# Changing a minibinder against a DUF2789 domain-containing protein

The target was a DUF2789 domain-containing protein from Betaproteobacteria.

Target sequence: MDTTTHHDMQALFCQLGLPDSPAEIKQFIRLHRPLPQTLNLSEAPFWNASQVAFIREQWHQDDGDWCGQIDQLNALLREHPDPSELAQAPNDSTGG

Starting binder: SYIIRRIREETTELALKILNGEDPEKVKEEIWSLLQEVYSLILEHFREYGEDMSEEERYYQENLEYNVYLLTQLFYIAQYLIELRRANQ

All structures and binding outcomes described here were computed, and none was measured.

## Tyrosine 2 to glutamate

With tyrosine 2 changed to glutamate, predicted binding was about equal to that of the starting design, which was kept. The position lay at the beginning of the binder's first helix, where neither side chain made steady contact with the target, so the added charge presumably had little to act on.

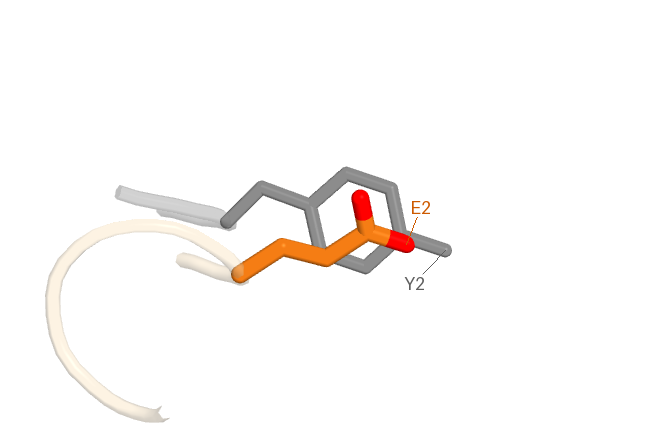
Tyrosine 2 to glutamate, with the old side chain gray and the new one orange; target residues are blue in these close-ups, though none is near enough to appear here. Each close-up shows one of several predicted models, with close polar atoms joined by dashes; some don't hold up in repeat predictions, and the text doesn't count them.

## Isoleucine 42 to valine

Changing isoleucine 42 to valine sent predicted affinity up, and this became the best design so far. The isoleucine, in the second helix, had rested against the target's Leu31, whereas the shorter valine had no lasting partner.

The binder also shifted. Its Tyr39, Tyr69 and Thr72 gained packing against the target's Phe28, Leu31 and His32, respectively. Its Phe46 left the target's Ala23, Val68 left Leu31, and Glu65 lost a salt bridge to Arg30. The benefit probably came from this reseating more than from the valine itself.

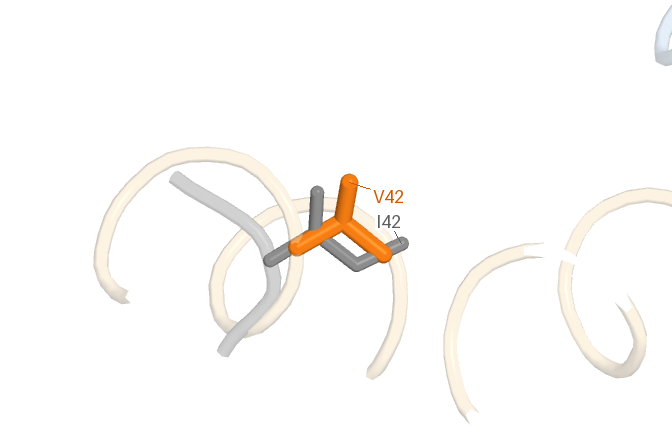
Isoleucine 42 to valine, with the old binder laid onto the new pose and no target residue close enough to draw.

## Tyrosine 39 to alanine, glutamate 62 to tryptophan and phenylalanine 75 to alanine

This variant changed tyrosine 39 to alanine, glutamate 62 to tryptophan and phenylalanine 75 to alanine. Predicted binding suffered, no reliable pose emerged, and the changes were dropped. The binder's Tyr39 had lain against the target's Phe28, His32 and Phe46, and its Phe75 against Leu39 and Pro45, while Glu62 had no steady contact. Removing the aromatic rings plausibly cost hydrophobic packing, but the variant could not apportion the loss.

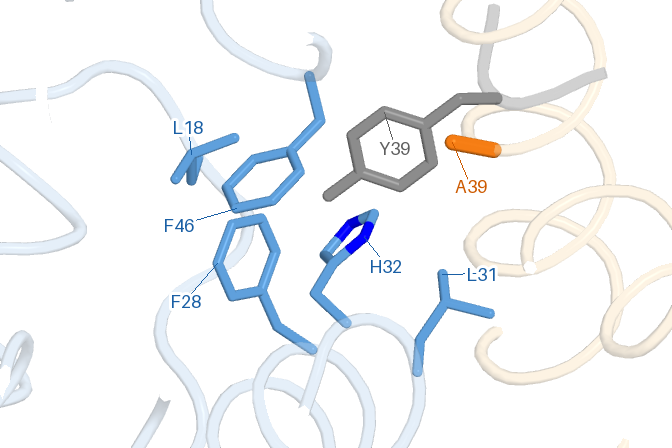
Tyrosine 39 to alanine, shown with the target's Leu18, Phe28, Leu31, His32 and Phe46.

## Phenylalanine 75 to aspartate

With phenylalanine 75 changed to aspartate, binding was predicted to be far worse than for the best design so far, and the phenylalanine stayed. From the third helix, its ring had covered the target's Leu39 and Pro45. The variant could not be placed with confidence, probably because a short, charged side chain is costly to bury against such nonpolar partners.

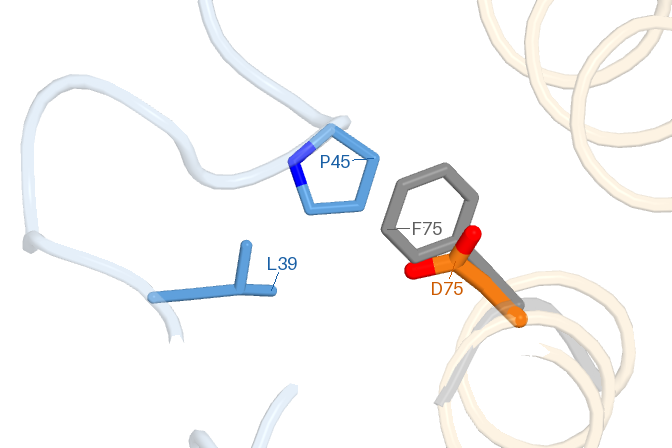
Phenylalanine 75 to aspartate, with the variant laid onto the earlier pose beside the target's Leu39 and Pro45.

## Phenylalanine 46 to alanine

Changing the binder's phenylalanine 46 to alanine raised predicted affinity sharply, and the change was carried forward. The ring, in the second helix, had touched the target's Pro19 and Glu24, and the alanine made no steady contact. Lost packing does not explain a gain, but the ring was evidently dispensable in this design.

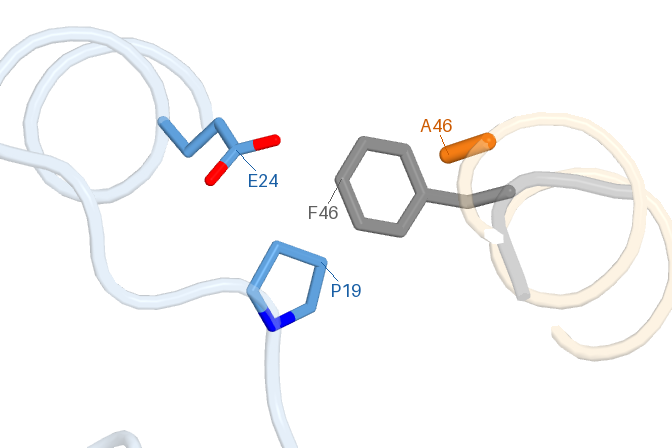
Phenylalanine 46 to alanine, next to the target's Pro19 and Glu24.

## Tyrosine 39 to alanine

Tyrosine 39 was next changed to alanine alone. What followed was a large loss of predicted binding, with no dependable pose, so the tyrosine was retained. Its ring had sat among the target's Phe28, His32 and Phe46, an aromatic cluster that a methyl group could hardly fill. Isolated in this way, the change suggested that Tyr39 anchored the second helix.

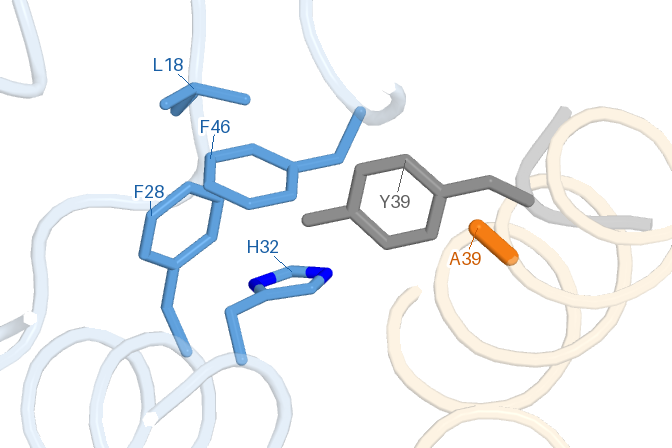
Tyrosine 39 to alanine, with the target's Leu18, Phe28, His32 and Phe46.

## Leucine 43 to methionine

For leucine 43 to methionine, modelled binding was far worse than for the best design so far, and the change was discarded. The leucine, a helical turn beyond Tyr39, had met the target's Leu18 and Pro19; methionine kept only Pro19. The binder's Tyr39 also left the target's Phe28, and Gln36 lost a hydrogen bond to the backbone of Trp47.

New polar contacts from the binder's Arg8 and Tyr59 to the target's Asp92 did not compensate. Branched leucine may fit this spot better than a longer, more flexible chain.

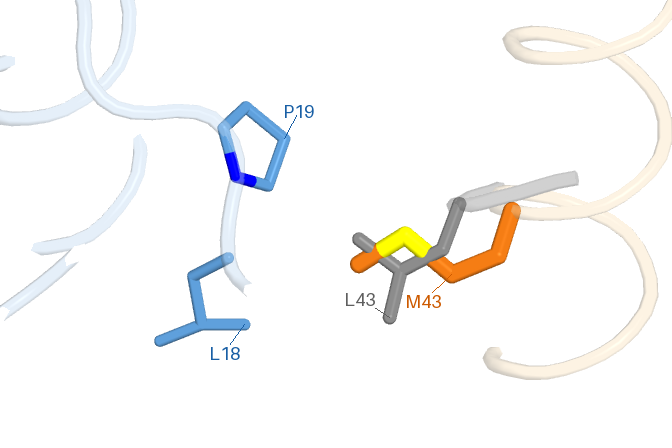
Leucine 43 to methionine, beside the target's Leu18 and Pro19.

## Threonine 72 to histidine

Predicted affinity went down when threonine 72 became histidine, so the threonine stayed. It had fitted between the third helix and the target's His32 and Phe46. The histidine kept only His32, and the pose moved.

The binder's Val42 and Val68 now reached the target's Leu31, and Glu65 regained its salt bridge to Arg30. However, Tyr39 lost the target's Phe28, Leu43 lost Pro19, and Gln36 lost its bond to Trp47. The bulkier ring seemed to push the binder back toward its starting arrangement.

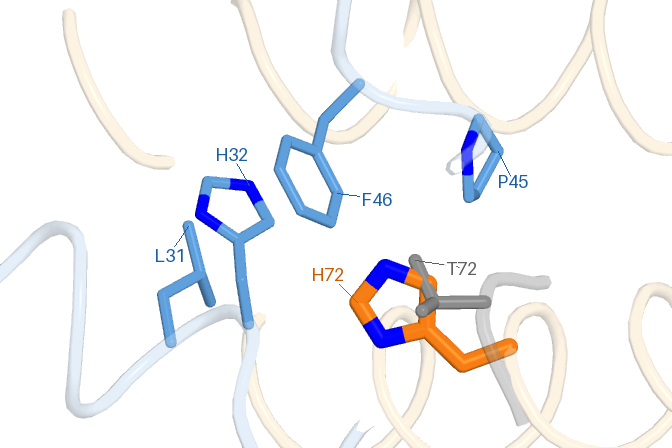
Threonine 72 to histidine, among the target's Leu31, His32, Pro45 and Phe46.

## Tyrosine 59 to glutamate

Tyrosine 59 was changed to glutamate, with no net effect on predicted binding, and the change was not kept. In the third helix, the tyrosine had only grazed the target's tail from Pro90 to Asp92, and the glutamate brushed Asn91 to Thr94 just as lightly. Such glancing contact probably contributed little either way.

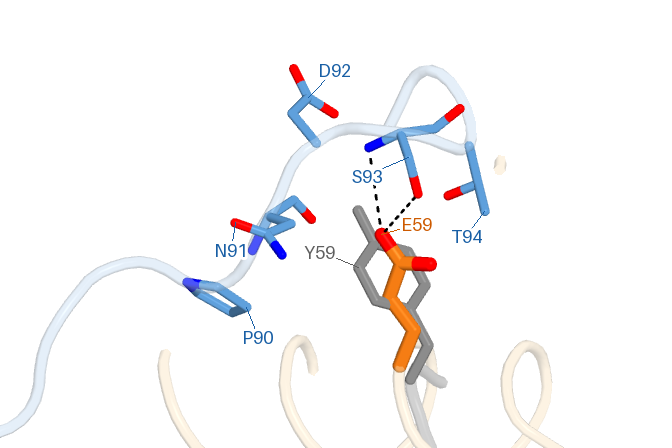
Tyrosine 59 to glutamate, near the target's Pro90, Asn91, Asp92, Ser93 and Thr94.

## Tryptophan 32 to glutamine

With tryptophan 32 changed to glutamine, binding was predicted to be better, making this the best design so far. Both side chains reached from the second helix to the target's Pro45, so the contacts did not account for the gain. A smaller, polar residue could apparently do the job without the large indole ring.

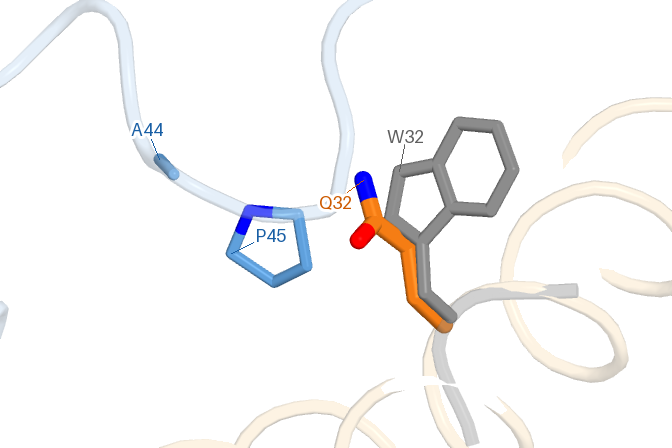
Tryptophan 32 to glutamine, beside the target's Ala44 and Pro45.

## Glutamine 32 to lysine, glutamine 36 to aspartate and tyrosine 66 to glutamate

Changing glutamine 32 to lysine, glutamine 36 to aspartate and tyrosine 66 to glutamate together sent predicted affinity steeply down, and none was kept. The binder's Gln36 had hydrogen-bonded to the backbone of the target's Pro45 and Trp47. The shorter aspartate hardly reached Pro45, although Lys32 took over bonds to both residues while still resting on the proline.

The binder's Tyr66 had lain along the target's Ala87 to Pro90, contact that glutamate gave up. Its Tyr59 and Asn63 also let go of the target's Asp92 and Pro90, respectively. No single change could be assigned the loss.

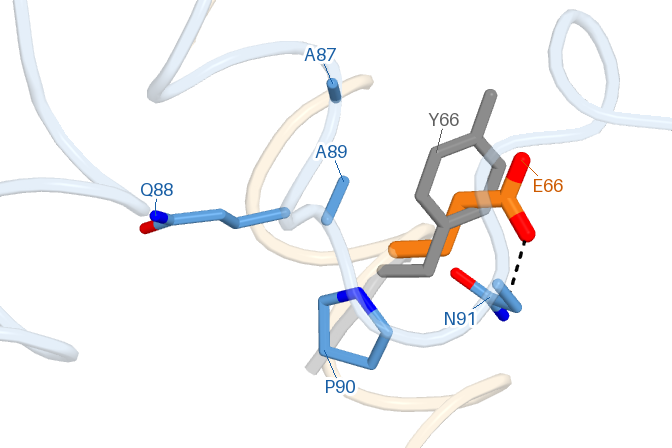
Tyrosine 66 to glutamate, with the target's Ala87, Gln88, Ala89, Pro90 and Asn91.

## Arginine 8 to threonine

Arginine 8 was changed to threonine. Predicted binding was essentially unaffected, and the arginine stayed. It had formed a salt bridge from the first helix to the target's Asp92, whereas threonine made no steady contact. The binder's Tyr59 also lost its hydrogen bond to Asp92, while Tyr39 and Glu65 lost packing on the target's Phe46 and Gln27, respectively. The salt bridge seemed to be worth little, as is common near a chain end.

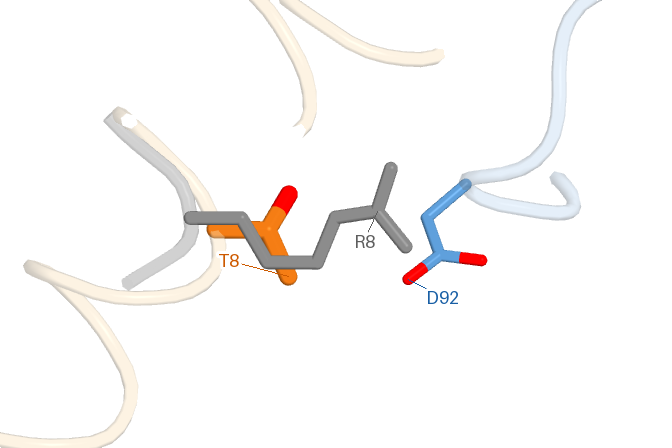
Arginine 8 to threonine, with the target's Asp92.

## Arginine 8 to isoleucine, glutamate 65 to arginine and glutamine 73 to isoleucine

With arginine 8 changed to isoleucine, glutamate 65 to arginine and glutamine 73 to isoleucine, computed binding was far worse than for the best design so far. The variant had no credible pose and was set aside.

The binder's Glu65 had hydrogen-bonded to the target's Gln27 and packed against it and Leu31. Its Gln73 had bonded to the backbone of the target's Arg33, which an isoleucine side chain cannot do. Since the Arg8 salt bridge had appeared expendable, these third-helix changes were the likelier causes, though neither was isolated.

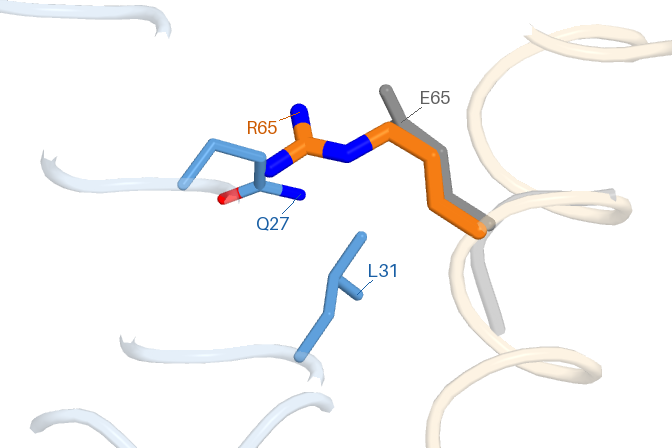
Glutamate 65 to arginine, with the variant laid onto the earlier pose beside the target's Gln27 and Leu31.

## Leucine 43 to methionine, with glutamine at position 32

Leucine 43 to methionine, now in the design carrying Gln32, drove predicted affinity far down and was again discarded. Both side chains touched the target's Pro19. The binder's Tyr39, Tyr59 and Glu65 lost the same contacts as with arginine 8 to threonine, where predicted binding had held steady. The contacts therefore explained little, but the preference for leucine recurred.

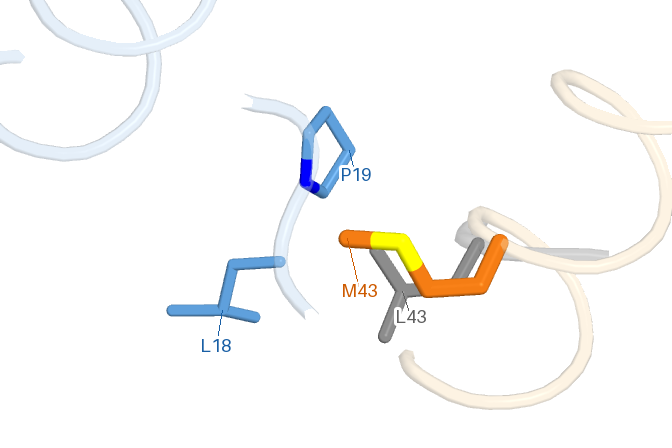
Leucine 43 to methionine in the Gln32 design, with the target's Leu18 and Pro19.

## Asparagine 63 to serine

Asparagine 63 was changed to serine, leaving predicted binding about where it had been, and the asparagine was retained. It had leaned from the third helix on the target's Pro90, which the shorter serine only skimmed. The binder's Tyr59 also lost its hydrogen bond to the target's Asp92. These contacts with the tail again appeared to matter little.

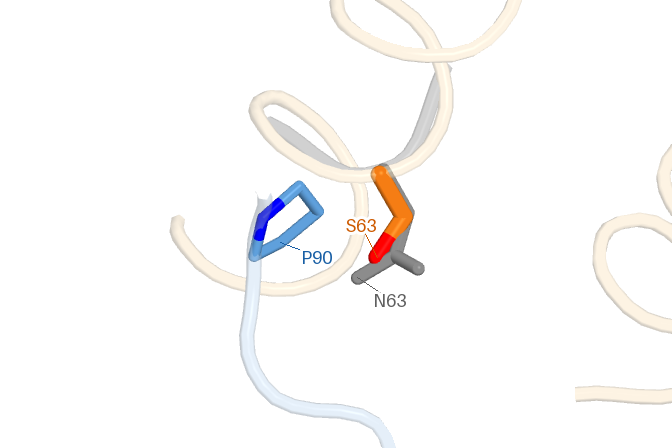
Asparagine 63 to serine, next to the target's Pro90.

## Glutamate 65 to tyrosine

For glutamate 65 to tyrosine, expected binding was worse than for the best design so far, so the glutamate remained. The tyrosine still packed against the target's Leu31 but gave up both the hydrogen bond and the packing with Gln27. The binder's Tyr59 lost its bond to the target's Asp92 as well. Glutamate probably suited this site because its carboxylate could accept a hydrogen bond while its methylene groups lay against the leucine.

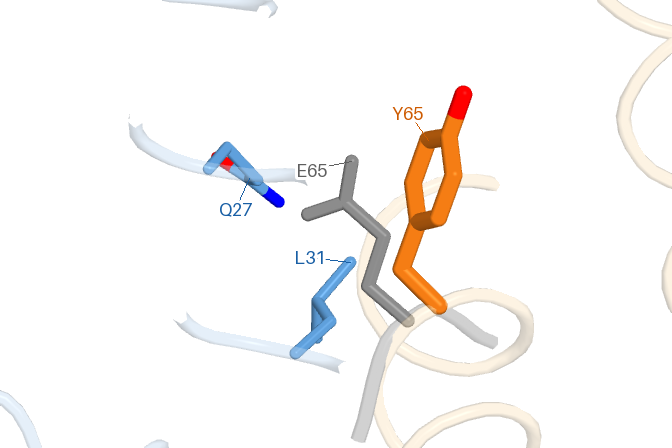
Glutamate 65 to tyrosine, beside the target's Gln27 and Leu31.

## Arginine 8 to threonine, alanine 46 to phenylalanine and glutamine 79 to histidine

Changing arginine 8 to threonine, alanine 46 to phenylalanine and glutamine 79 to histidine raised predicted affinity, and all were kept. Thr8 gave up the salt bridge to the target's Asp92, and the binder's restored Phe46 again met Pro19 and Glu24. In the third helix, Gln79 had touched only the target's Leu39; histidine added packing on Pro36 and a hydrogen bond to Thr38.

Elsewhere, the binder's Leu43 gained the target's Leu18 and Tyr69 gained Pro90, while Tyr59 and Asn63 released the tail. Its Glu65 also came near the target's like-charged Glu24.

His79 was an appealing explanation, since threonine 8 alone had been neutral and removing Phe46 had earlier helped. It was never tried alone, however, and the value of the ring at position 46 may depend on its surroundings.

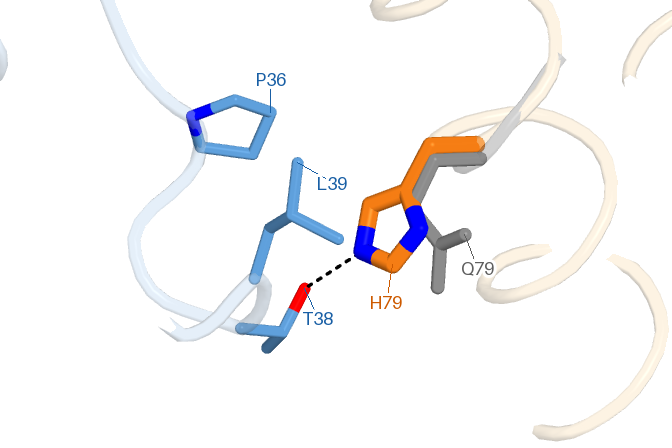
Glutamine 79 to histidine, with the target's Pro36, Thr38 and Leu39.

## The resulting design

That last variant was the best overall, with a confidently modelled interface and far better predicted binding than the starting design. It differed from the start by Thr8, Gln32, Val42 and His79.

Final binder: SYIIRRITEETTELALKILNGEDPEKVKEEIQSLLQEVYSLVLEHFREYGEDMSEEERYYQENLEYNVYLLTQLFYIAHYLIELRRANQ

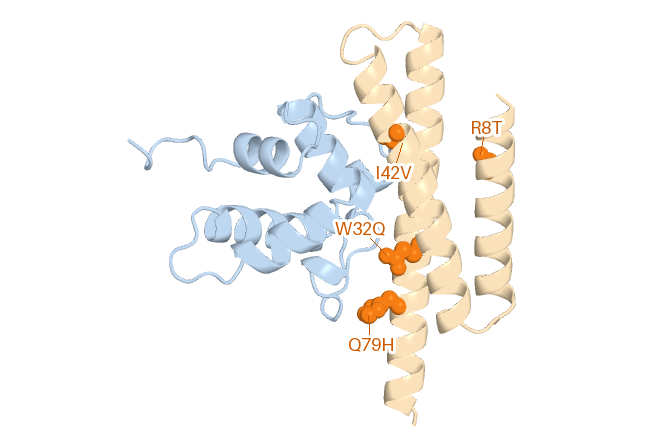
The whole final complex, with the target pale blue, the binder pale orange and the side chains that differ from the start as orange spheres.

## What this target wants from a binder

The predictions favored an interface carried by the binder's second and third helices. They called for an aromatic ring at position 39 against the target's Phe28, His32 and Phe46, a large nonpolar side chain at 75 over Leu39 and Pro45, and leucine at 43 beside Leu18 and Pro19. Compact residues did better at 42 and 72, and glutamine outdid tryptophan at 32.

Among polar contacts, the models favored the binder's Glu65 at the target's Gln27. Less certainly, they supported Gln36 and Gln73 bonding to the target's backbone, and His79 reaching Thr38. The binder's Tyr76, never varied, spanned the target's His32 to Leu39 and bonded to the His32 backbone.

The predictions argued against alanine at 39, aspartate at 75, methionine at 43, histidine at 72 and tyrosine at 65. The binder's position 46 gave mixed evidence, and single changes at 2, 8, 59 and 63 made little predicted difference, so contacts with the target's tail appeared to count for less than a close fit around its aromatic cluster.